The target is the plasmid mobilization relaxosome protein MobC from Coriobacteriales, possibly a single domain of it.

Target sequence: MPRPVQLHVMLSEEEMSSLRSLANLLGTTVSDTVRLLARAGATAPMGAAAGVLVLDRRTLAAYVRNVRSLGHLLNQSTHALNAIAKAVRESGVDALDLAEAMEGVTYGLDEVRRDAAEVRRQAAELTGMPVVFGE

Starting minibinder sequence: SEESEEEKEEAEEFAEEIRELQEEVEKNAEKNVKALKELIKEASKSDSGDAKAIKEAAEALLEKHEEFYEFQFFVLEAFIEKL

Backbone model:
């Protein structure tokens, strides 16, 4: 795509440092970062100029989905634990059925631990990533 | 302008959705801990080997929640600082 127009602008050291930091976060050049911000500014309002961070929407959406999934898994595990406790209370312990149920809960909570670790990793990425609207 | 106010409202609504979601997960974790403690209590009423095995498994899972709770707290703080 041709880009025949040049931009000449004087920046403070702080302004240039901010652009370099953002370019590093995006894994791109300062020139590409300026073009991205111009495009984002054309589709995003003056809120970006008010210091709102630019976040990667795909990463943020993935974070939201993972947190919601974590809550769902915890809820399923709780229901299973309550059912096991009810069975113990009402029918006494039955080695075969309750052992299988406990293995299921253990597996489910191990999944919760793995998902929580992934959520933690995604949160660390979000603290280092700019906000980007659109795709 | 009106577009600027609309986007500010959308950002605030999204941030509130994230906080509500994280609060819901924290509440679900607390309910899970409570369910584990109740299971331990019920299993402790029996001396059978099966009851002891269930109690020990539930106690092991309860210990994992301390590690999980720290992960959730870290995630909440990191995300709030970003917003």
């Amino acid at each position: 795509m041709p880009r025949p127009v040049q931009l000449h602008v004087m920046l403070s050291e702080e302004e240039m440092s901010s652009l370099r930091s953002l370019a590093n976060l995006l894994g791109t050049t300062v020139s590409d970062t300026v073009r991205l911000l111009a495009r984002a500014g054309a589709t995003a309002p003056m809120g970006a100029a008010a210091g709102v961070l630019v976040l990667d929407r795909r990463t943020l959406a993935a974070y939201v989905r993972n947190v919601r999934s974590l809550g769902h898994l915890l809820n399923q595990s709780t229901h299973a634990l309550n059912a096991i406790a009810k069975a113990v209370r009402e029918s006494g312990v039955d080695a075969l059925d309750l052992a299988e149920a406990m293995e299921g809960v253990t597996y489910g909570l191990d999944e919760v631990r793995r998902d929580a670790a992934e959520v933690r990793r995604q949160a660390a990425e979000l603290t280092g990533m700019p906000v980007v609207f659109g795709e | 302008s009106e577009e600027s106010e609309e986007e500010k409202e959308e950002a605030e609504e999204f941030a509130e959705e994230i906080r509500e979601l994280q609060e819901e997960v924290e509440k679900n974790a607390e309910k899970n801990v409570k369910a584990l403690k109740e299971l331990i209590k019920e299993a402790s009423k029996s001396d059978s080997g099966d009851a002891k095995a269930i109690k020990e498994a539930a106690e092991a899972l309860l210990e994992k929640h301390e590690e999980f709770y720290e992960f959730q707290f870290f995630v909440l703080e990191a995300f709030i600082e970003k917003l």

All structures and effects on binding described here are computed estimates that have not been tested by experiment.

The first variant combined Asn28Ser in the binder's first helix with Ala51Leu in its second, and it ranked higher than the starting design. Asn28 had hydrogen-bonded to the backbone of the target's Gly71; serine bonded to Asn75 instead and stayed against Leu74. Ala51 had only grazed the target's Val93, whereas the longer leucine packed against Val88. Either substitution could explain the gain, and both were carried forward as the current lead.

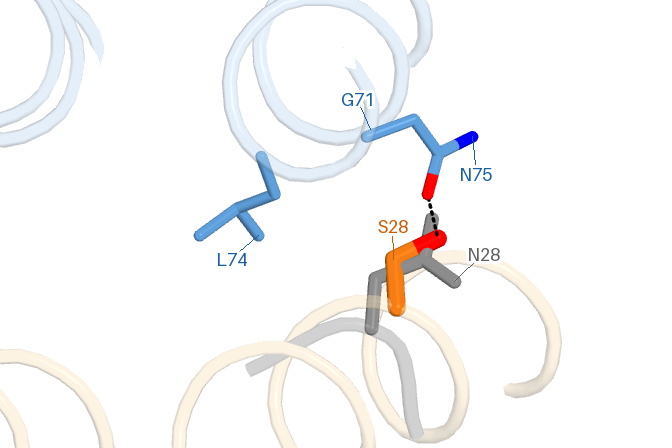
Asn28Ser, with the old side chain in gray, the new one in orange and the target's Gly71, Leu74 and Asn75 in blue. Only one of the repeated predictions is pictured each time, with dashes for its possible hydrogen bonds; the description keeps to bonds found in a majority of the models.

Glu42Tyr, in the first helix, ranked far lower than the current lead. Both side chains lay against the target's Arg89, but tyrosine lacks the negative charge that complements arginine. The binder also shifted, and its Glu17 lost a salt bridge to the target's Arg68. The missing charge or the bulky ring may have unsettled the fit.

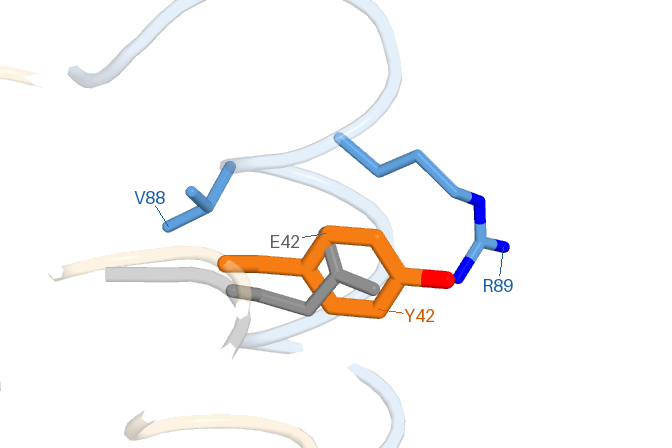
Glu42Tyr near the target's Val88 and Arg89, with the old binder laid onto the new pose.

With Lys82Ser, at the end of the second helix, the design ranked lower. Lysine had reached the target's Thr127, while serine found no stable partner, and the binder's nearby Phe79 lost contact with the target's Tyr63. A long side chain may help hold this end in place.

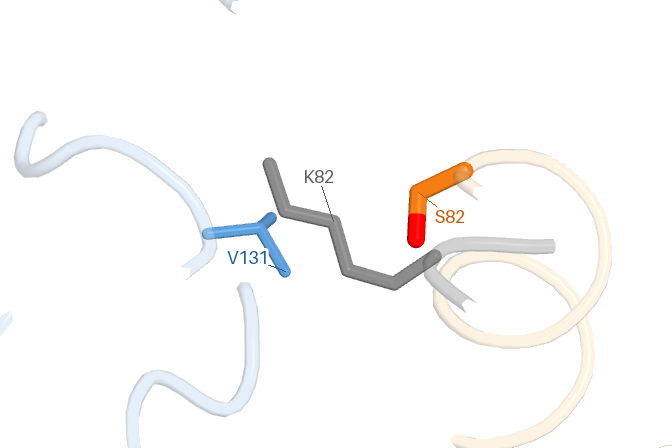
Lys82Ser and the target's Val131, with the old binder laid onto the new pose.

Pairing Asp50Tyr with Leu61Ile in the second helix gave a lower-ranking variant. Tyrosine touched the target's Ala95, just as aspartate had. Leu61 had spanned the target's Thr106 and Leu109, but isoleucine, which branches closer to the backbone, kept only Leu109. That reduced packing is a plausible cause, although the tyrosine may share responsibility.

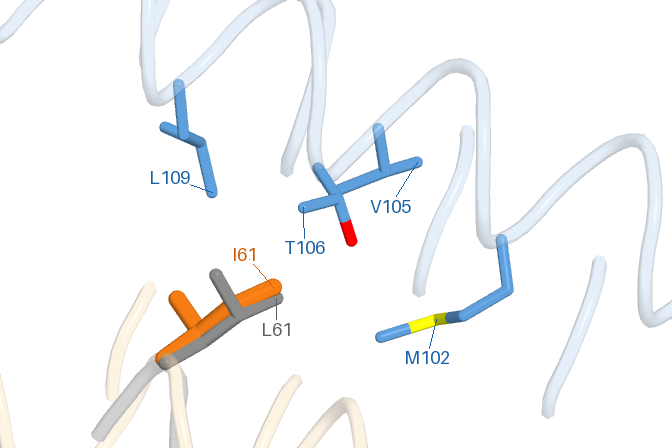
Leu61Ile beside the target's Met102, Val105, Thr106 and Leu109.

Ala58Trp and Phe79Met, both in the second helix, together ranked far lower. The variant could not be placed reliably on the target, so its contacts are unknown. Ala58 had sat at the edge of the target's Met102, perhaps without room for tryptophan, and Phe79 had nestled among the target's Leu60, Tyr63, Ala123 and Leu126. Crowding, loss of the aromatic ring, or both could account for the result.

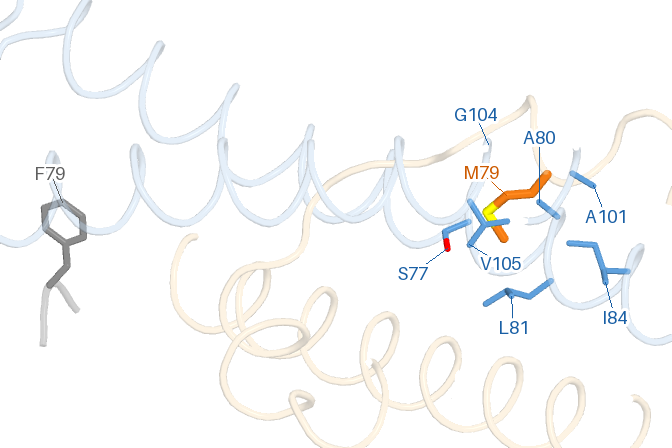
Phe79Met in the variant laid onto the earlier design's pose, with target residues including Ser77, Leu81, Ile84 and Val105.

Ala35Gly, in the first helix, lowered the ranking. Alanine's methyl group had rested on the target's Leu81, while glycine only brushed Leu81 and Asn82. Farther away, the binder's Lys64 lost its salt bridge to the target's Asp110. Glycine removes hydrophobic surface and tends to destabilize helices, and either effect may have mattered.

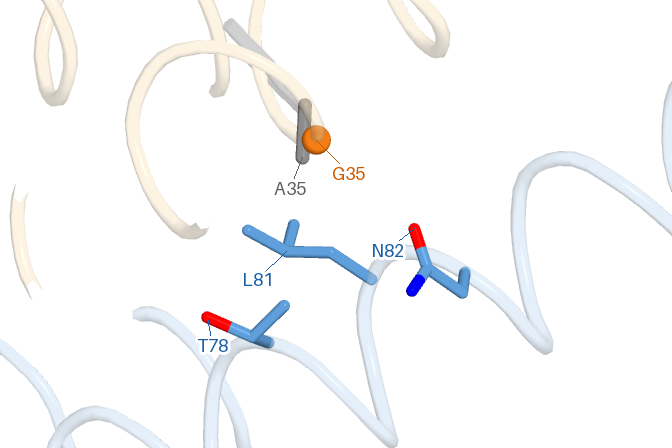
Ala35Gly beside the target's Thr78, Leu81 and Asn82.

The ranking was essentially unchanged by Leu76Ala in the second helix, and the current lead stayed. Leucine had packed against the target's Tyr63, and alanine made no lasting contact. Elsewhere, the binder's Val25 gained the target's Val67 while the Glu17 salt bridge disappeared. Leucine apparently contributed little here.

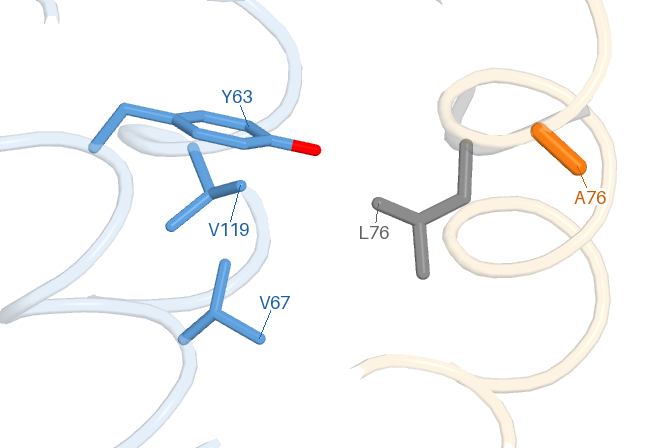
Leu76Ala near the target's Tyr63, Val67 and Val119.

A variant carrying Leu39Met in the first helix and Ala57Leu in the second ranked far lower. No trustworthy binding arrangement emerged. In the current lead, Leu39 met the target's Ile84, Ala85 and Met102, and Ala57 also touched Met102. Changing both neighbors of that methionine may have overcrowded a snug site.

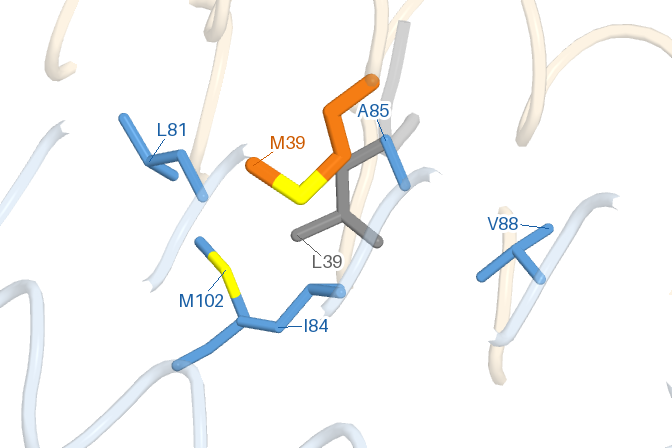
Leu39Met with the target's Leu81, Ile84, Ala85, Val88 and Met102.

Ala43Gly, late in the first helix, ranked lower. Alanine's slight touch on the target's Val88 disappeared, as did the distant contact between the binder's Phe68 and the target's Ala116. Since the local contact had been marginal, a less stable helix is a reasonable explanation.

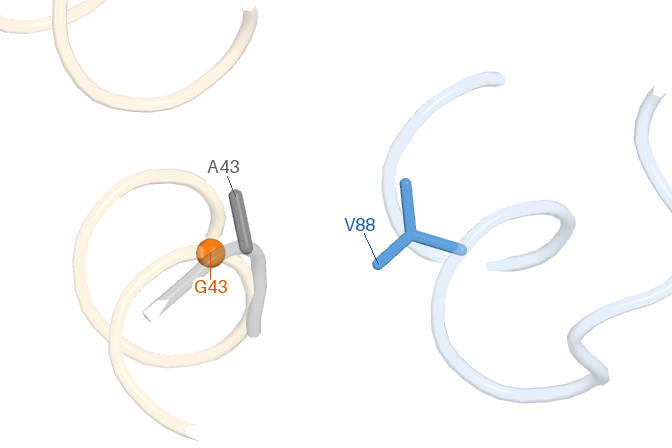
Ala43Gly next to the target's Val88.

Val75Ser, in the second helix, ranked higher and joined the current lead. Valine had leaned on the target's Arg120, whereas serine had no consistent partner in this model. The binder shifted: its Gln22 hydrogen-bonded to the target's Tyr63, its Val25 met Val67 and its Ala35 met Thr78, although its Glu17 and Lys64 lost their salt bridges. The smaller side chain may have allowed a better overall seating.

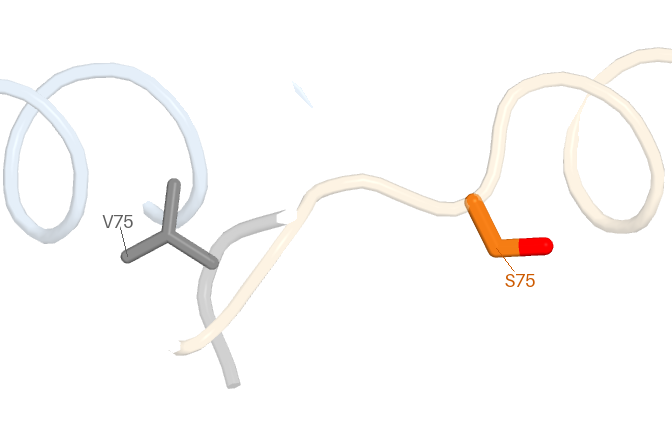
Val75Ser, with the old binder laid onto the new pose and no target residue close enough to draw.

Phe14Gln, early in the first helix, ranked about level with the current lead and was not kept. The phenyl ring had packed against the target's Leu60, which the polar glutamine only skimmed, and the binder's Ala35 slipped off the target's Thr78. The ring therefore seemed dispensable.

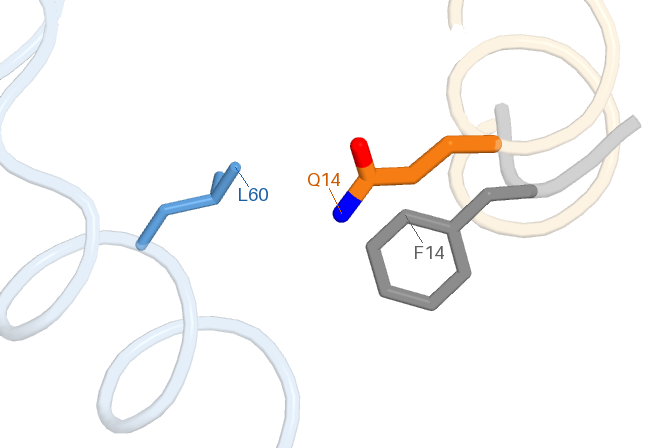
Phe14Gln beside the target's Leu60.

Leu21Ala in the first helix, together with Lys82Arg in the second, left the ranking about the same, and neither was retained. Alanine kept leucine's contacts with the target's Val67 and Arg68. Arginine grazed the target's Pro130, where lysine had by now only grazed Thr127. The binder's Glu10 gained a salt bridge to the target's Arg57, while its Ile18 lost Val64 and its Gln72 lost Arg120, so gains and losses may have canceled.

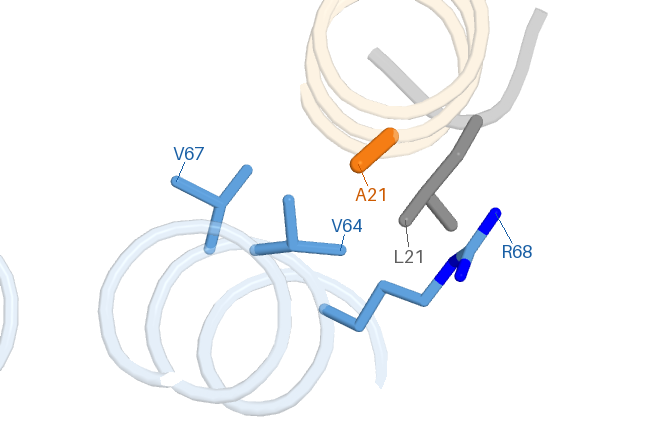
Leu21Ala facing the target's Val64, Val67 and Arg68.

Leu39Met returned, this time with Asp50Asn, and the variant ranked lower. Methionine kept the target's Ile84 and gained Leu81 but lost Ala85 and Met102, while the uncharged asparagine came away from Ala95. Neither substitution was tested alone. Still, methionine was compatible with a defined pose here, hinting that Ala57Leu contributed to the earlier, larger drop.

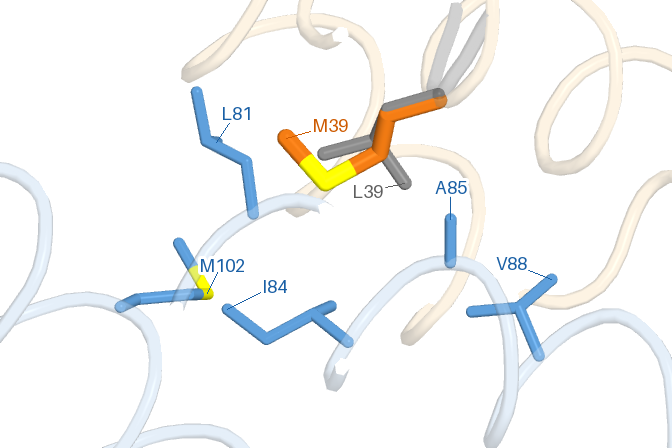
Leu39Met among the target's Leu81, Ile84, Ala85, Val88 and Met102.

The ranking fell when Phe14Ser was combined with Asn32Glu in the first helix. Serine lost contact with the target's Leu60. Asn32 had hydrogen-bonded to the target's Ser77 and Thr78; glutamate lay against Leu74, Ser77 and Leu109 without those bonds, placing a charge beside hydrophobic residues. Because position 14 had already tolerated losing its ring, Asn32Glu is the likelier cause.

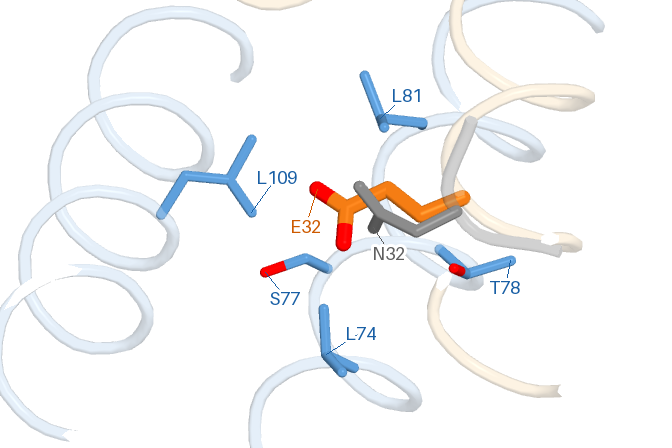
Asn32Glu with the target's Leu74, Ser77, Thr78, Leu81 and Leu109.

Phe14Gln with Leu76Met ranked higher, and both entered the current lead. Glutamine again only skimmed the target's Leu60. Leu76 had been barely within reach of the target's Leu55, whereas the flexible methionine packed against Val67 and Val119. The binder's Lys64 also regained its salt bridge to Asp110, though some contacts elsewhere were lost. As Phe14Gln alone had been neutral, the gain probably came from methionine reaching a hydrophobic patch that leucine and alanine had missed.

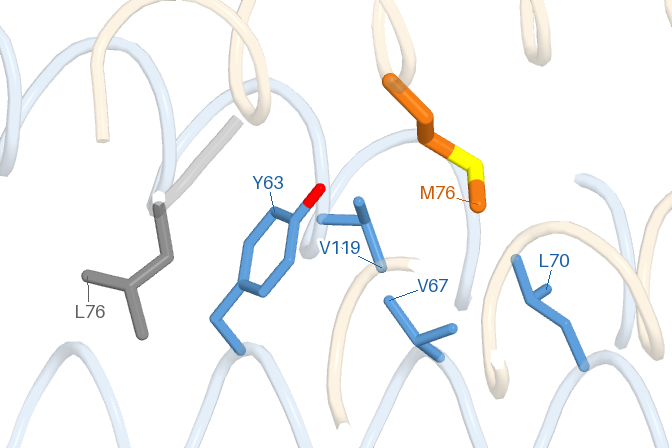
Leu76Met near the target's Tyr63, Val67, Leu70 and Val119, with the old binder laid onto the new pose.

Val25Leu and Ala43Leu, both in the first helix, ranked on a par with the current lead and were not adopted. Val25 had contacted the target's Val67, Leu70 and Gly71, while leucine contacted Leu70 and Leu74. Leu43 packed against the target's Val88, which alanine had only brushed, but the binder's Leu51 lost that same partner. The Glu17 salt bridge returned and the Gln22 hydrogen bond vanished. The added bulk seemed mostly to exchange contacts.

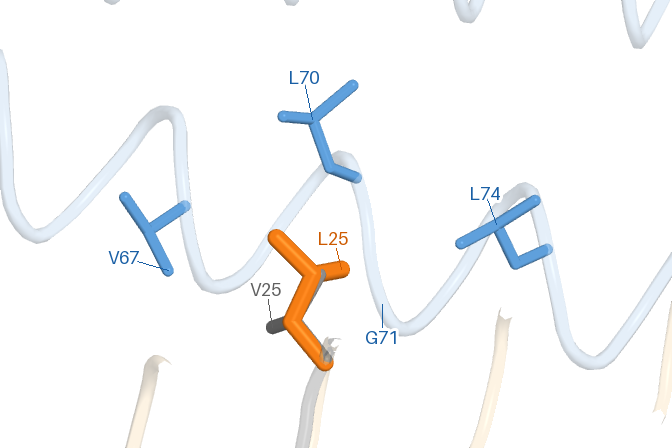
Val25Leu near the target's Val67, Leu70, Gly71 and Leu74, with the old binder laid onto the new pose.

The best design overall carried Phe14Gln, Asn28Ser, Ala51Leu, Val75Ser and Leu76Met. It ranked far higher than the start, with a confidently predicted interface.

Final sequence: SEESEEEKEEAEEQAEEIRELQEEVEKSAEKNVKALKELIKEASKSDSGDLKAIKEAAEALLEKHEEFYEFQFFSMEAFIEKL

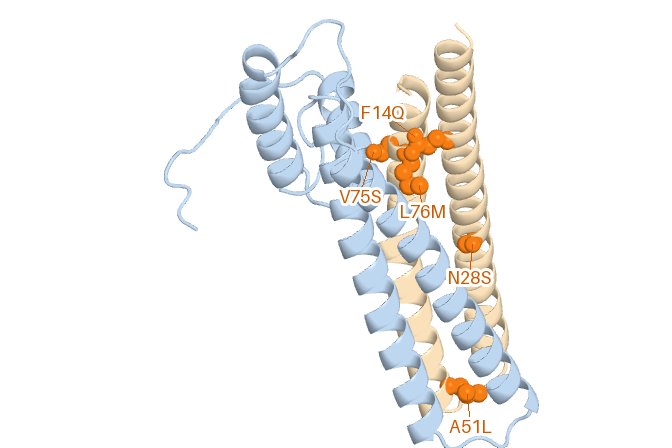
The final complex, with the target in pale blue, the binder in pale orange and side chains differing from the start as orange spheres.

For this target, the predictions favor two helices with closely fitted hydrophobic side chains along the interface. At one end, that meant the binder's Leu39 against the target's Ile84, Ala85 and Met102, with Leu51 against Val88. In the middle, the binder's Ala35 met Leu81 and its Leu61 met Thr106 and Leu109. At the other end, its Met76 reached Val67 and Val119, and its Phe79 sat among Leu60, Tyr63 and Leu126. Of these binder positions, only 35 and 76 were varied alone, so the other preferences are less certain.

Among polar residues, the predictions favor the binder's Ser28 and Asn32 as hydrogen-bond partners for the target's Asn75, Ser77 and Thr78, with Glu42 beside Arg89. They also favor a small serine at binder position 75 and a long side chain at 82, while position 14 needed no aromatic ring. They argue against glycine at 35 or 43 and tyrosine at 42 and, more tentatively, against a charge at 32 or extra bulk at 57 and 58, next to the target's Met102.